An asparagine in a loop near the end of the chain stands out on this target, a response regulator transcription factor from the Terrabacteria group. Much of the starting nanobody's CDR2 gathers around it.

Target: MRAPAEEQLSGREIEVLTLVAQGQSNKDIAKQLHISTATVKTHLIHIYGKLGVSDRTAAVTTALEKGILRLNKS

Starting nanobody: QVQLVQSGGGLVQAGGSLRLSCAASVRIIILQIVGWYRQAPGKQRELVADIDVLGGTKYADSGKGRFTISRDNAKNTVYLQMNRLKPEDTAVYYCHADYYYGGSKEAWGQGTQVTVSS

This is the structural model for those sequences.
Amino acid sequence: MRAPAEEQLSGREIEVLTLVAQGQSNKDIAKQLHISTATVKTHLIHIYGKLGVSDRTAAVTTALEKGILRLNKS
Amino acid sequence: QVQLVQSGGGLVQAGGSLRLSCAASVRIIILQIVGWYRQAPGKQRELVADIDVLGGTKYADSGKGRFTISRDNAKNTVYLQMNRLKPEDTAVYYCHADYYYGGSKEAWGQGTQVTVSS
Repeated sequence: MRAPAEEQLSGREIEVLTLVAQGQSNKDIAKQLHISTATVKTHLIHIYGKLGVSDRTAAVTTALEKGILRLNKS
Repeated sequence: QVQLVQSGGGLVQAGGSLRLSCAASVRIIILQIVGWYRQAPGKQRELVADIDVLGGTKYADSGKGRFTISRDNAKNTVYLQMNRLKPEDTAVYYCHADYYYGGSKEAWGQGTQVTVSS
């Protein structure tokens, strides 16, 4: 069953979440994506809402459980 | 929607090297697993190598030690370096990506012929 459109992560949100999973700081993410740290934080708030979580660790864990992030060795 | 454009390939003598490139129409950091498959005449398509979002690599035994997969986020490209090529490496090589957008998605490159002559 497909979630409502506002519950799906956007491409930019997946980029932010992927970089979070790599252990990058908000500052490093902002630098790599050519956006402000305030914008990174806004993306994270939206990601947390869409995933139903409240922090970075839970966001990464939930994304792996849902198949949004994938590893080739698990 | 994701498009993968391959380059590289061609004819090479046994013992030679080739580098295959795969450029994506999106930033490759959204592609969760990117890799290369190959298909030789009369054989099933088989994984050659892939790389995940954390840099984890997986290699088929047939190319282990000779092939290296890498990604270059700045160039938005994934590479397969193939060294010490053998006639048995002759195949069509396909770039492949897994990603997520409202569900699991995948994309395939157009394929490139690699021919290794003895």

All structures and binding effects here are computed and await experimental confirmation. Numbering is sequential along each chain, with no antibody scheme.

That asparagine is target N72, in the loop spanning G67 to N72. Beside it lies a helix bearing target E15, T18, L19, A21 and Q22. The nanobody's CDR1 and CDR2 reach both helix and loop, while CDR3 meets the loop and the stretch just before the helix. Every mutation is in the binder, and each variant is compared with the incumbent, the best design so far.

## Variant 1

Is G56Y deleterious to binding?

Result: Yes, it is predicted to be. Position 56 in CDR2 hydrogen-bonds to target N72 through its backbone with either residue. The ring adds no contact, and the contacts leave the loss unexplained.

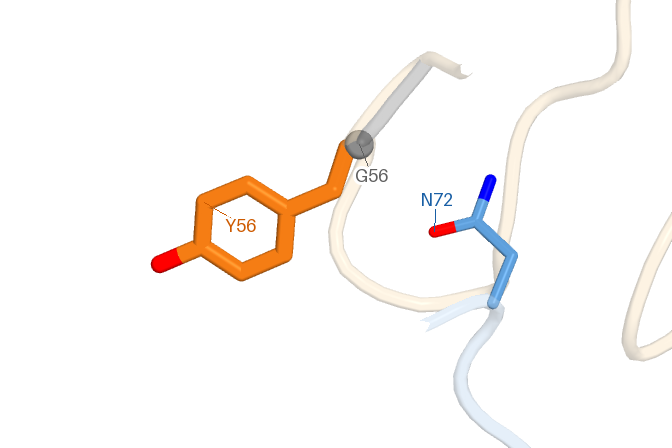
G56Y beside target N72, with the old side chain gray, the new one orange and target residues blue. Here and below, any dashes link polar atoms that lie close in one sampled model; some don't hold up in repeat predictions, and the text doesn't count them.

## Variant 2

Is there any binding benefit from I29L+Y100V?

Result: Yes, a predicted benefit, and this becomes the incumbent. L29 still packs against target E15 and L19 and keeps its backbone hydrogen bond to T18. V100 still touches target I68. Elsewhere, binder D98 gains a salt bridge to target R70, and binder I30 shifts from target I14 to G11, which binder Y101 also reaches. These adjustments may explain the gain, but neither mutation can claim it alone.

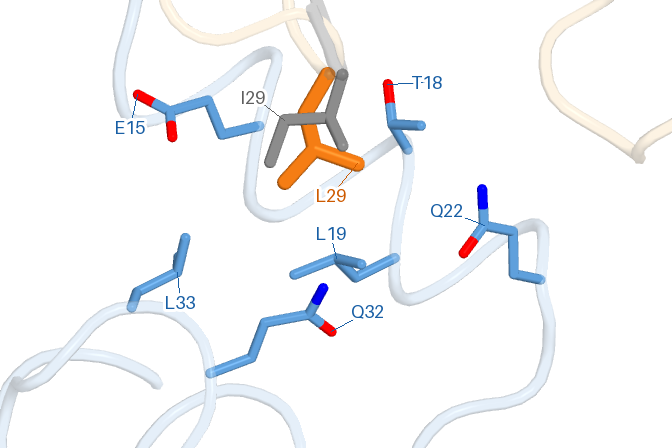
I29L near target E15, T18 and L19.

## Variant 3

Would L29G+G102N+G103A+S104N bind less well than the incumbent?

Result: Yes, far less well in the model. G29 keeps the backbone bond to target T18 but has no side chain to cover E15 and L19. In CDR3, position 104 loses its hydrogen bond to target R70, and 102 and 103 no longer graze Q8. Lost hydrophobic packing is a plausible cause among several.

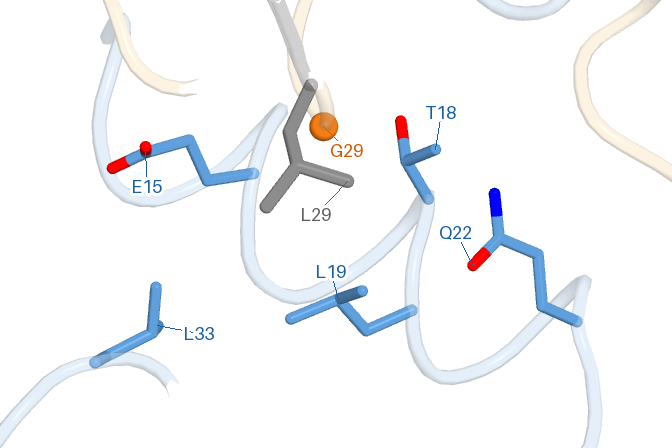
L29G near target E15, T18 and L19.

## Variant 4

After I33S+D52N+Y101F+G102Y, is binding more or less avid?

Result: Far less avid, by prediction, with no reliable placement on the target. In the incumbent, binder I33 lies against target R70, L71 and N72, while binder D52 touches L71 and bonds to the N72 backbone. Shrinking one and neutralizing the other could undo that hold, though the CDR3 mutations may contribute.

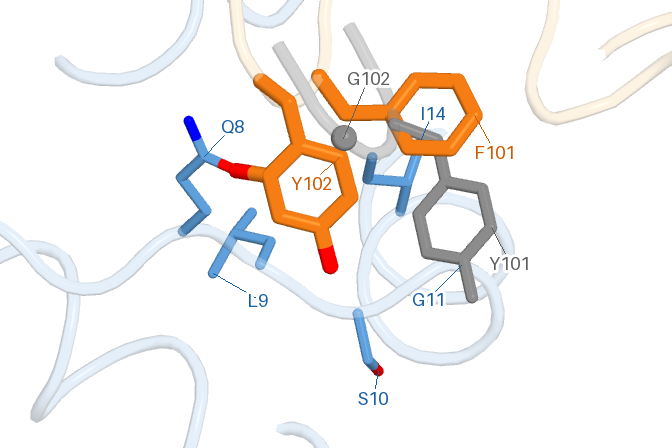
Y101F+G102Y near target Q8, S10, G11 and I14.

## Variant 5

Does D52G+G103L damage binding?

Result: It does; predicted binding suffers badly. G52 gives up the packing on target L71 and the hydrogen bond to N72, and binder K58 and S104 lose their contacts too. L103 finds no lasting partner. Position 52 is the likelier culprit, since G103 had only brushed target Q8.

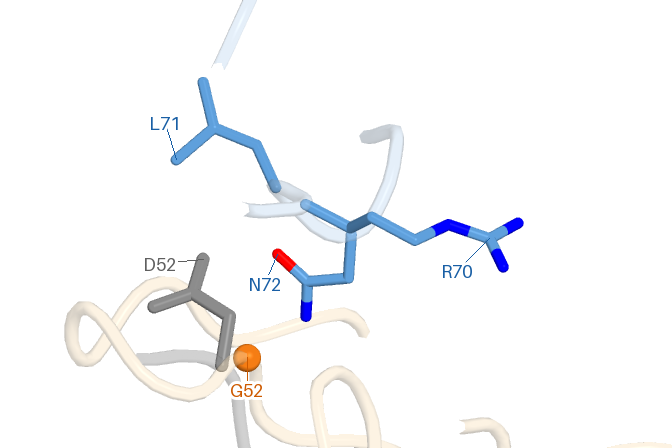
D52G beside target R70, L71 and N72.

## Variant 6

Is D50S+K58A deleterious?

Result: Yes, severely so in the prediction. Binder D50 had hydrogen-bonded to target N72, with K58 resting against the same residue. With both shortened and uncharged, the nanobody is modelled in a different position, where they meet target H46. The original pair probably helps locate the binder on the loop.

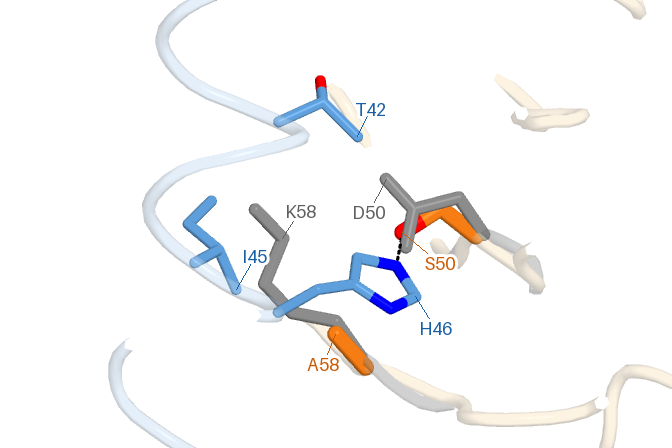
D50S+K58A near target T42, I45 and H46, with the old binder laid onto the new pose.

## Variant 7

Does V53I bring any benefit?

Result: Yes, a predicted benefit, and the mutation is carried forward. Like valine, I53 touches target T18 and makes a backbone hydrogen bond to Q22. Its extra carbon also reaches target L69 and L71, apparently filling a hydrophobic space between helix and loop.

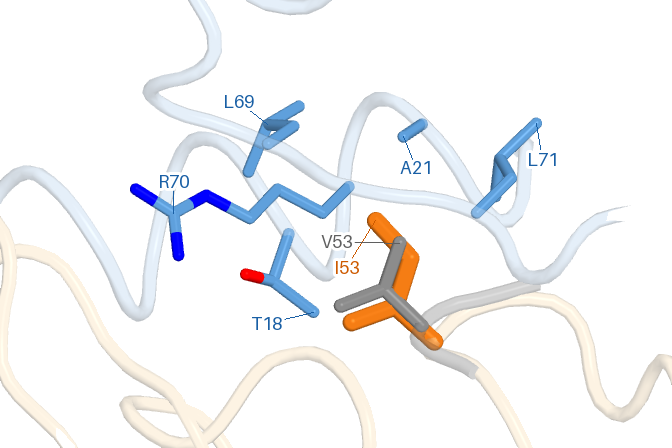
V53I among target T18, L69 and L71.

## Variant 8

Would I28L+G56S+V100Y+E at position 102 (G102E) bind less well?

Result: No, it is expected to bind better, and it becomes the incumbent. The restored Y100 spreads beyond target I68 to Q8 and G67, and E102 makes a backbone hydrogen bond to Q8. S56 keeps its backbone bond to target N72, whose own backbone now bonds to binder K58. L28, like I28, has no steady partner. Broader CDR3 contact may help, but no mutation is isolated.

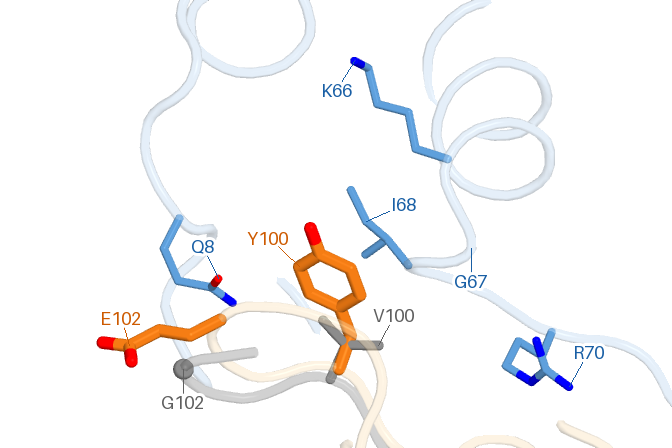
V100Y+G102E near target Q8, G67 and I68.

## Variant 9

After L54F+K58R+Y100H+G103S, is binding more or less avid?

Result: Less avid, the model suggests. F54 and R58 keep their predecessors' contacts, and S103 only skims target Q8. The smaller H100 holds target I68 but loses Q8 and G67, while binder I53 comes away from target L69 and L71. Either loss could outweigh the packing gained around target G11 and I14.

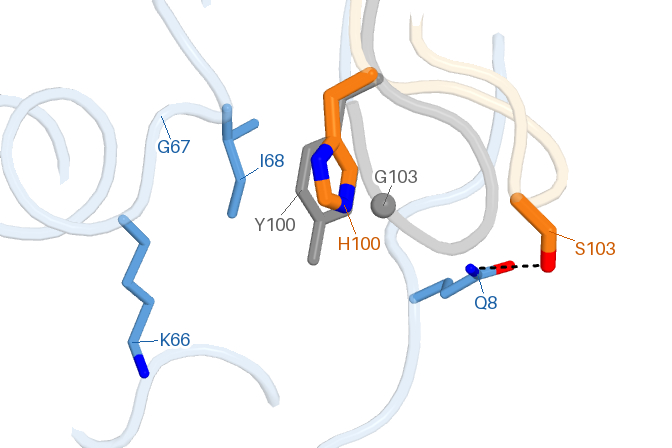
Y100H+G103S near target Q8, G67 and I68.

## Variant 10

Does R27L damage binding?

Result: It does; computed binding falls sharply. Leucine still touches target E15 but cannot form arginine's salt bridge, and binder D50 also stops packing against target N72. As a lone mutation, this is good evidence that the CDR1 charge pair matters.

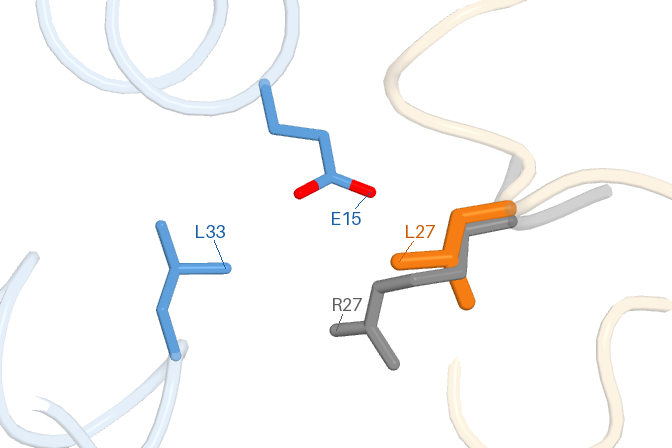
R27L near target E15 and L33.

## Variant 11

Is I30R+I33R deleterious?

Result: Yes, strongly, as modelled. R30 keeps its packing and adds a salt bridge to target E15. R33, however, trades isoleucine's fit against target R70, L71 and N72 for a positive charge close to R70. Binder D50, K58 and D98 also lose contacts with the loop. Repulsion and lost packing probably overwhelm anything the new bridge offers.

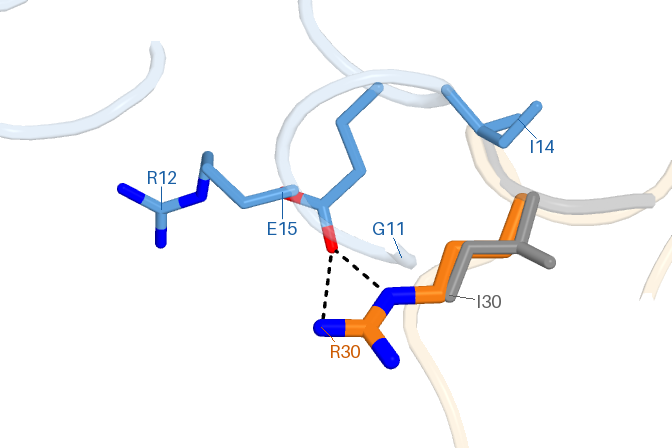
I30R near target G11, I14 and E15.

## Variant 12

Is anything gained from D50V+K58R?

Result: No, it is a major predicted liability, and the model finds no trustworthy binding position. Valine cannot replace the hydrogen bond from binder D50 to target N72. Because R58 kept its contacts in variant 9, suspicion falls mainly on D50V.

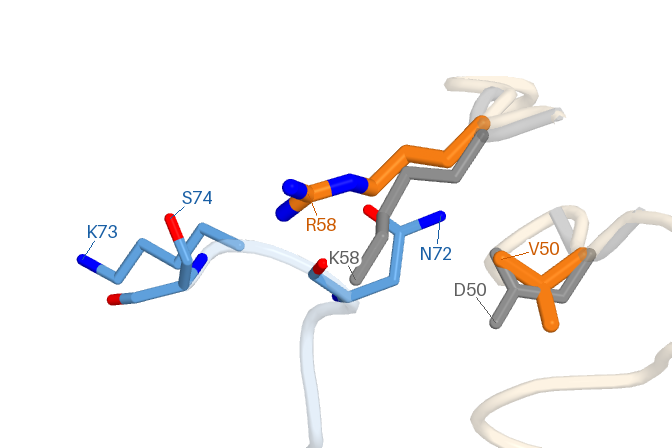
D50V+K58R near target N72, K73 and S74, with the variant laid onto the earlier design's pose.

## Variant 13

Would S56M+Y100L bind less well?

Result: No, about as well by prediction, so the incumbent stays. M56 preserves the backbone bond to target N72, and L100 covers target G67 and I68 but not Q8. Other contacts with N72 loosen, while binder Q32 gains a hydrogen bond to target T18 and packing on I68. These shifts may cancel out. Methionine's acceptance suggests that size alone does not explain G56Y.

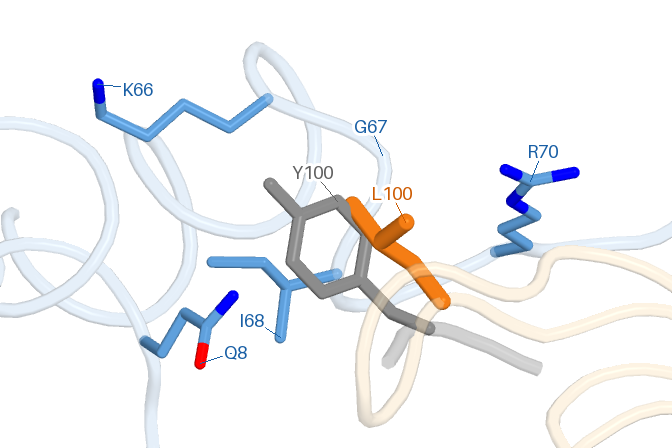
Y100L near target Q8, G67 and I68.

## Variant 14

After L54F alone, is binding more or less avid?

Result: Less avid, according to the calculation. F54 touches target A21 and L71 but loses Q22, and binder I53 loses target L71. That neighbor also lost packing in variant 9, suggesting that the rigid ring disturbs its fit.

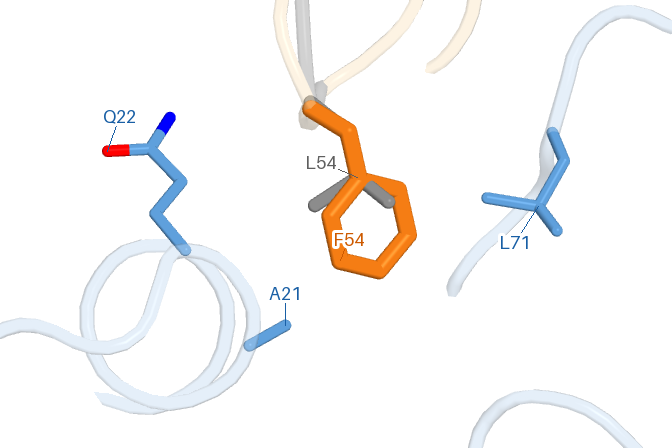
L54F beside target A21, Q22 and L71.

## Variant 15

Does D50E+Y100R damage binding?

Result: It doesn't; predicted binding holds steady and the incumbent remains. E50 touches target N72 without the former hydrogen bond, and binder K58 moves its bond to the backbone of target K73. R100 lies against target I68 and R70 despite the like charge, and binder E102 loses its bond to target Q8. New packing by binder Y101 on target G11 and I14 may compensate. Retaining an acid at 50 may matter more than its exact bond.

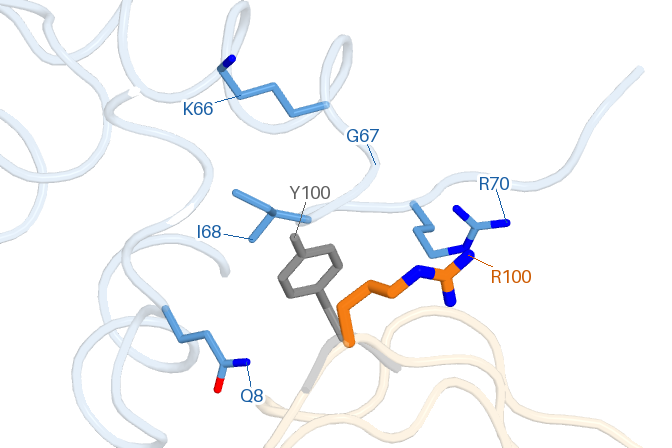
Y100R near target I68 and R70.

## Variant 16

Is L29I+I51V+T57A+Y101T deleterious?

Result: Yes, heavily so in the model. I29 retains leucine's contacts, and the other mutated positions only graze the target before and after. Binder R27, I30 and D50 lose packing on target E15, G11 and N72, respectively. Subtle changes in loop shape are possible, but the contacts do not explain so large a drop.

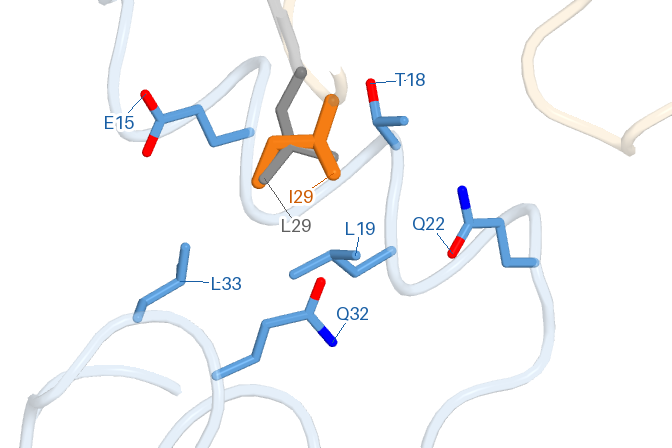
L29I near target E15, T18 and L19.

## Variant 17

Is there a benefit from L29F+I33V+I53L+Y100I?

Result: None; it is a large predicted liability. F29 adds packing on target T18 and L33 but loses the backbone bond to T18. V33 no longer reaches target R70, L53 loses T18 and L69, and I100 leaves Q8, G67 and I68 for R70. All the replacements are hydrophobic, so shape appears to count as well as greasiness.

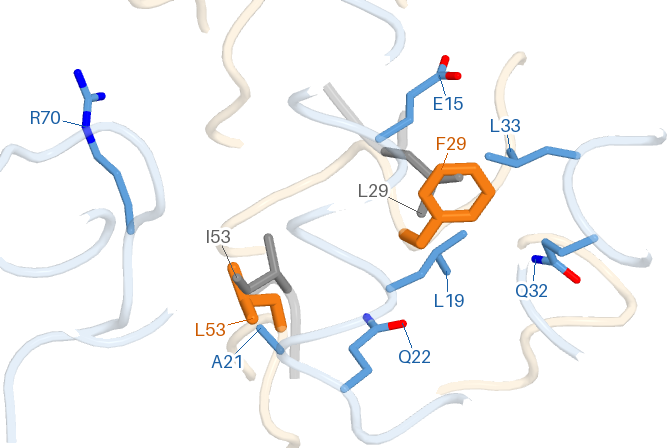
L29F+I53L near target E15, L19, Q22 and L33.

## Variant 18

Would D50Y+T57V bind less well?

Result: Yes, it is expected to bind much less well. Y50 touches target N72 without hydrogen-bonding to it, and binder I33 and K58 lose contacts with that residue. Position 57 remains marginal. Losing the acid is again a plausible cause, though it is never tested alone.

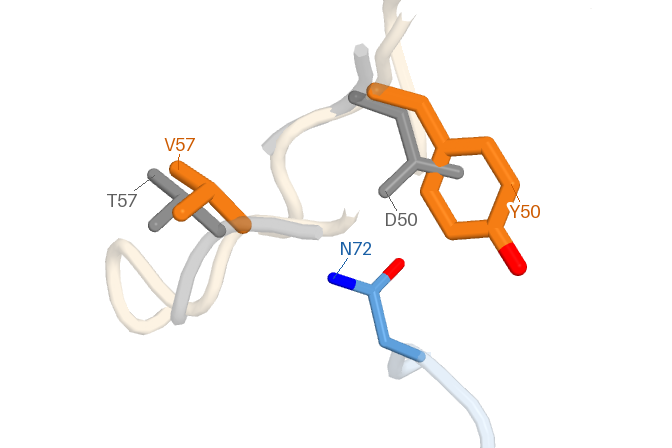
D50Y+T57V beside target N72.

## Variant 19

After L29S+I33D+D52N+E102G, is binding more or less avid?

Result: Much less avid in the prediction, with no dependable pose. Polar residues replace the hydrophobic side chains that met target L19 and L71, and position 52 loses its charge. Variant 4, which also altered 33 and 52, ended similarly, but individual effects cannot be separated.

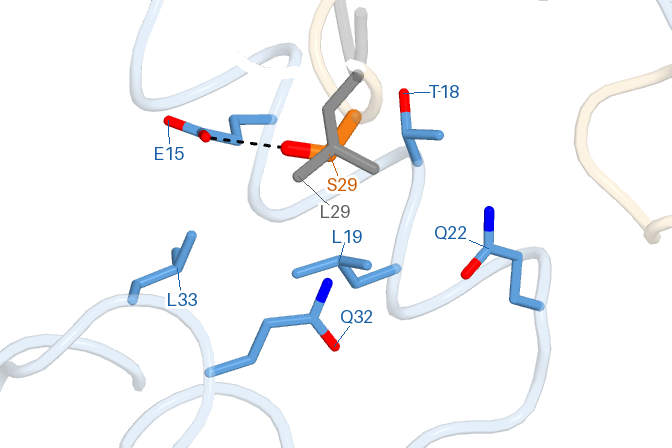
L29S near target E15, T18 and L19.

## What the target wants

The best design is variant 8, carrying I28L+I29L+V53I+G56S+G102E relative to the start. It is predicted to bind far better than the starting nanobody, with a confidently modelled interface.

Final nanobody: QVQLVQSGGGLVQAGGSLRLSCAASVRLLILQIVGWYRQAPGKQRELVADIDILGSTKYADSGKGRFTISRDNAKNTVYLQMNRLKPEDTAVYYCHADYYYEGSKEAWGQGTQVTVSS

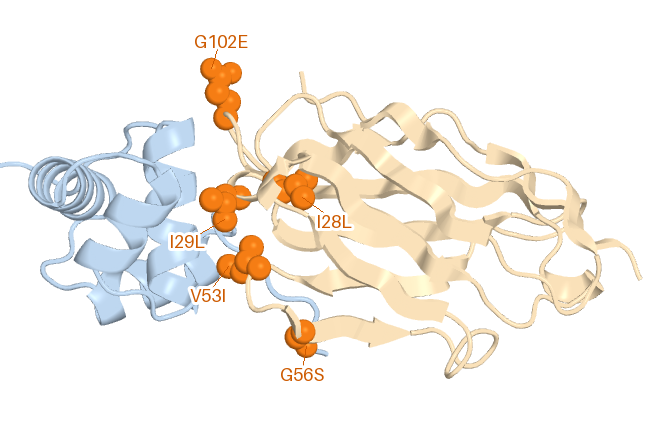
The final complex, with the target pale blue, the binder pale orange and side chains that differ from the start as orange spheres.

The predictions favor a binder that grips both helix and loop. On the helix, they favor arginine at binder 27 to pair with target E15, and leucine at 29 against E15 and L19. Between helix and loop, they favor isoleucine at 53, reaching target T18, L69 and L71, with leucine beside it at 54. Single mutations support the choices at 27, 53 and 54; the other preferences rest on combinations.

Along the loop, the models favor isoleucine at binder 33, an acid at 50 and aspartate at 52, with K58 helping to surround target N72 and binder Q32 and D98 holding target R70. Position 100 is more permissive, though tyrosine gives the broadest contact in the best design. Positions 56 and 102 bond through their backbones.

The predictions argue against removing the charge at 27, placing aromatic rings at 54 or 56, and stripping the acids from 50 or 52. They also disfavor tiny or polar residues at 29 and 33, including a positive charge at 33 beside target R70.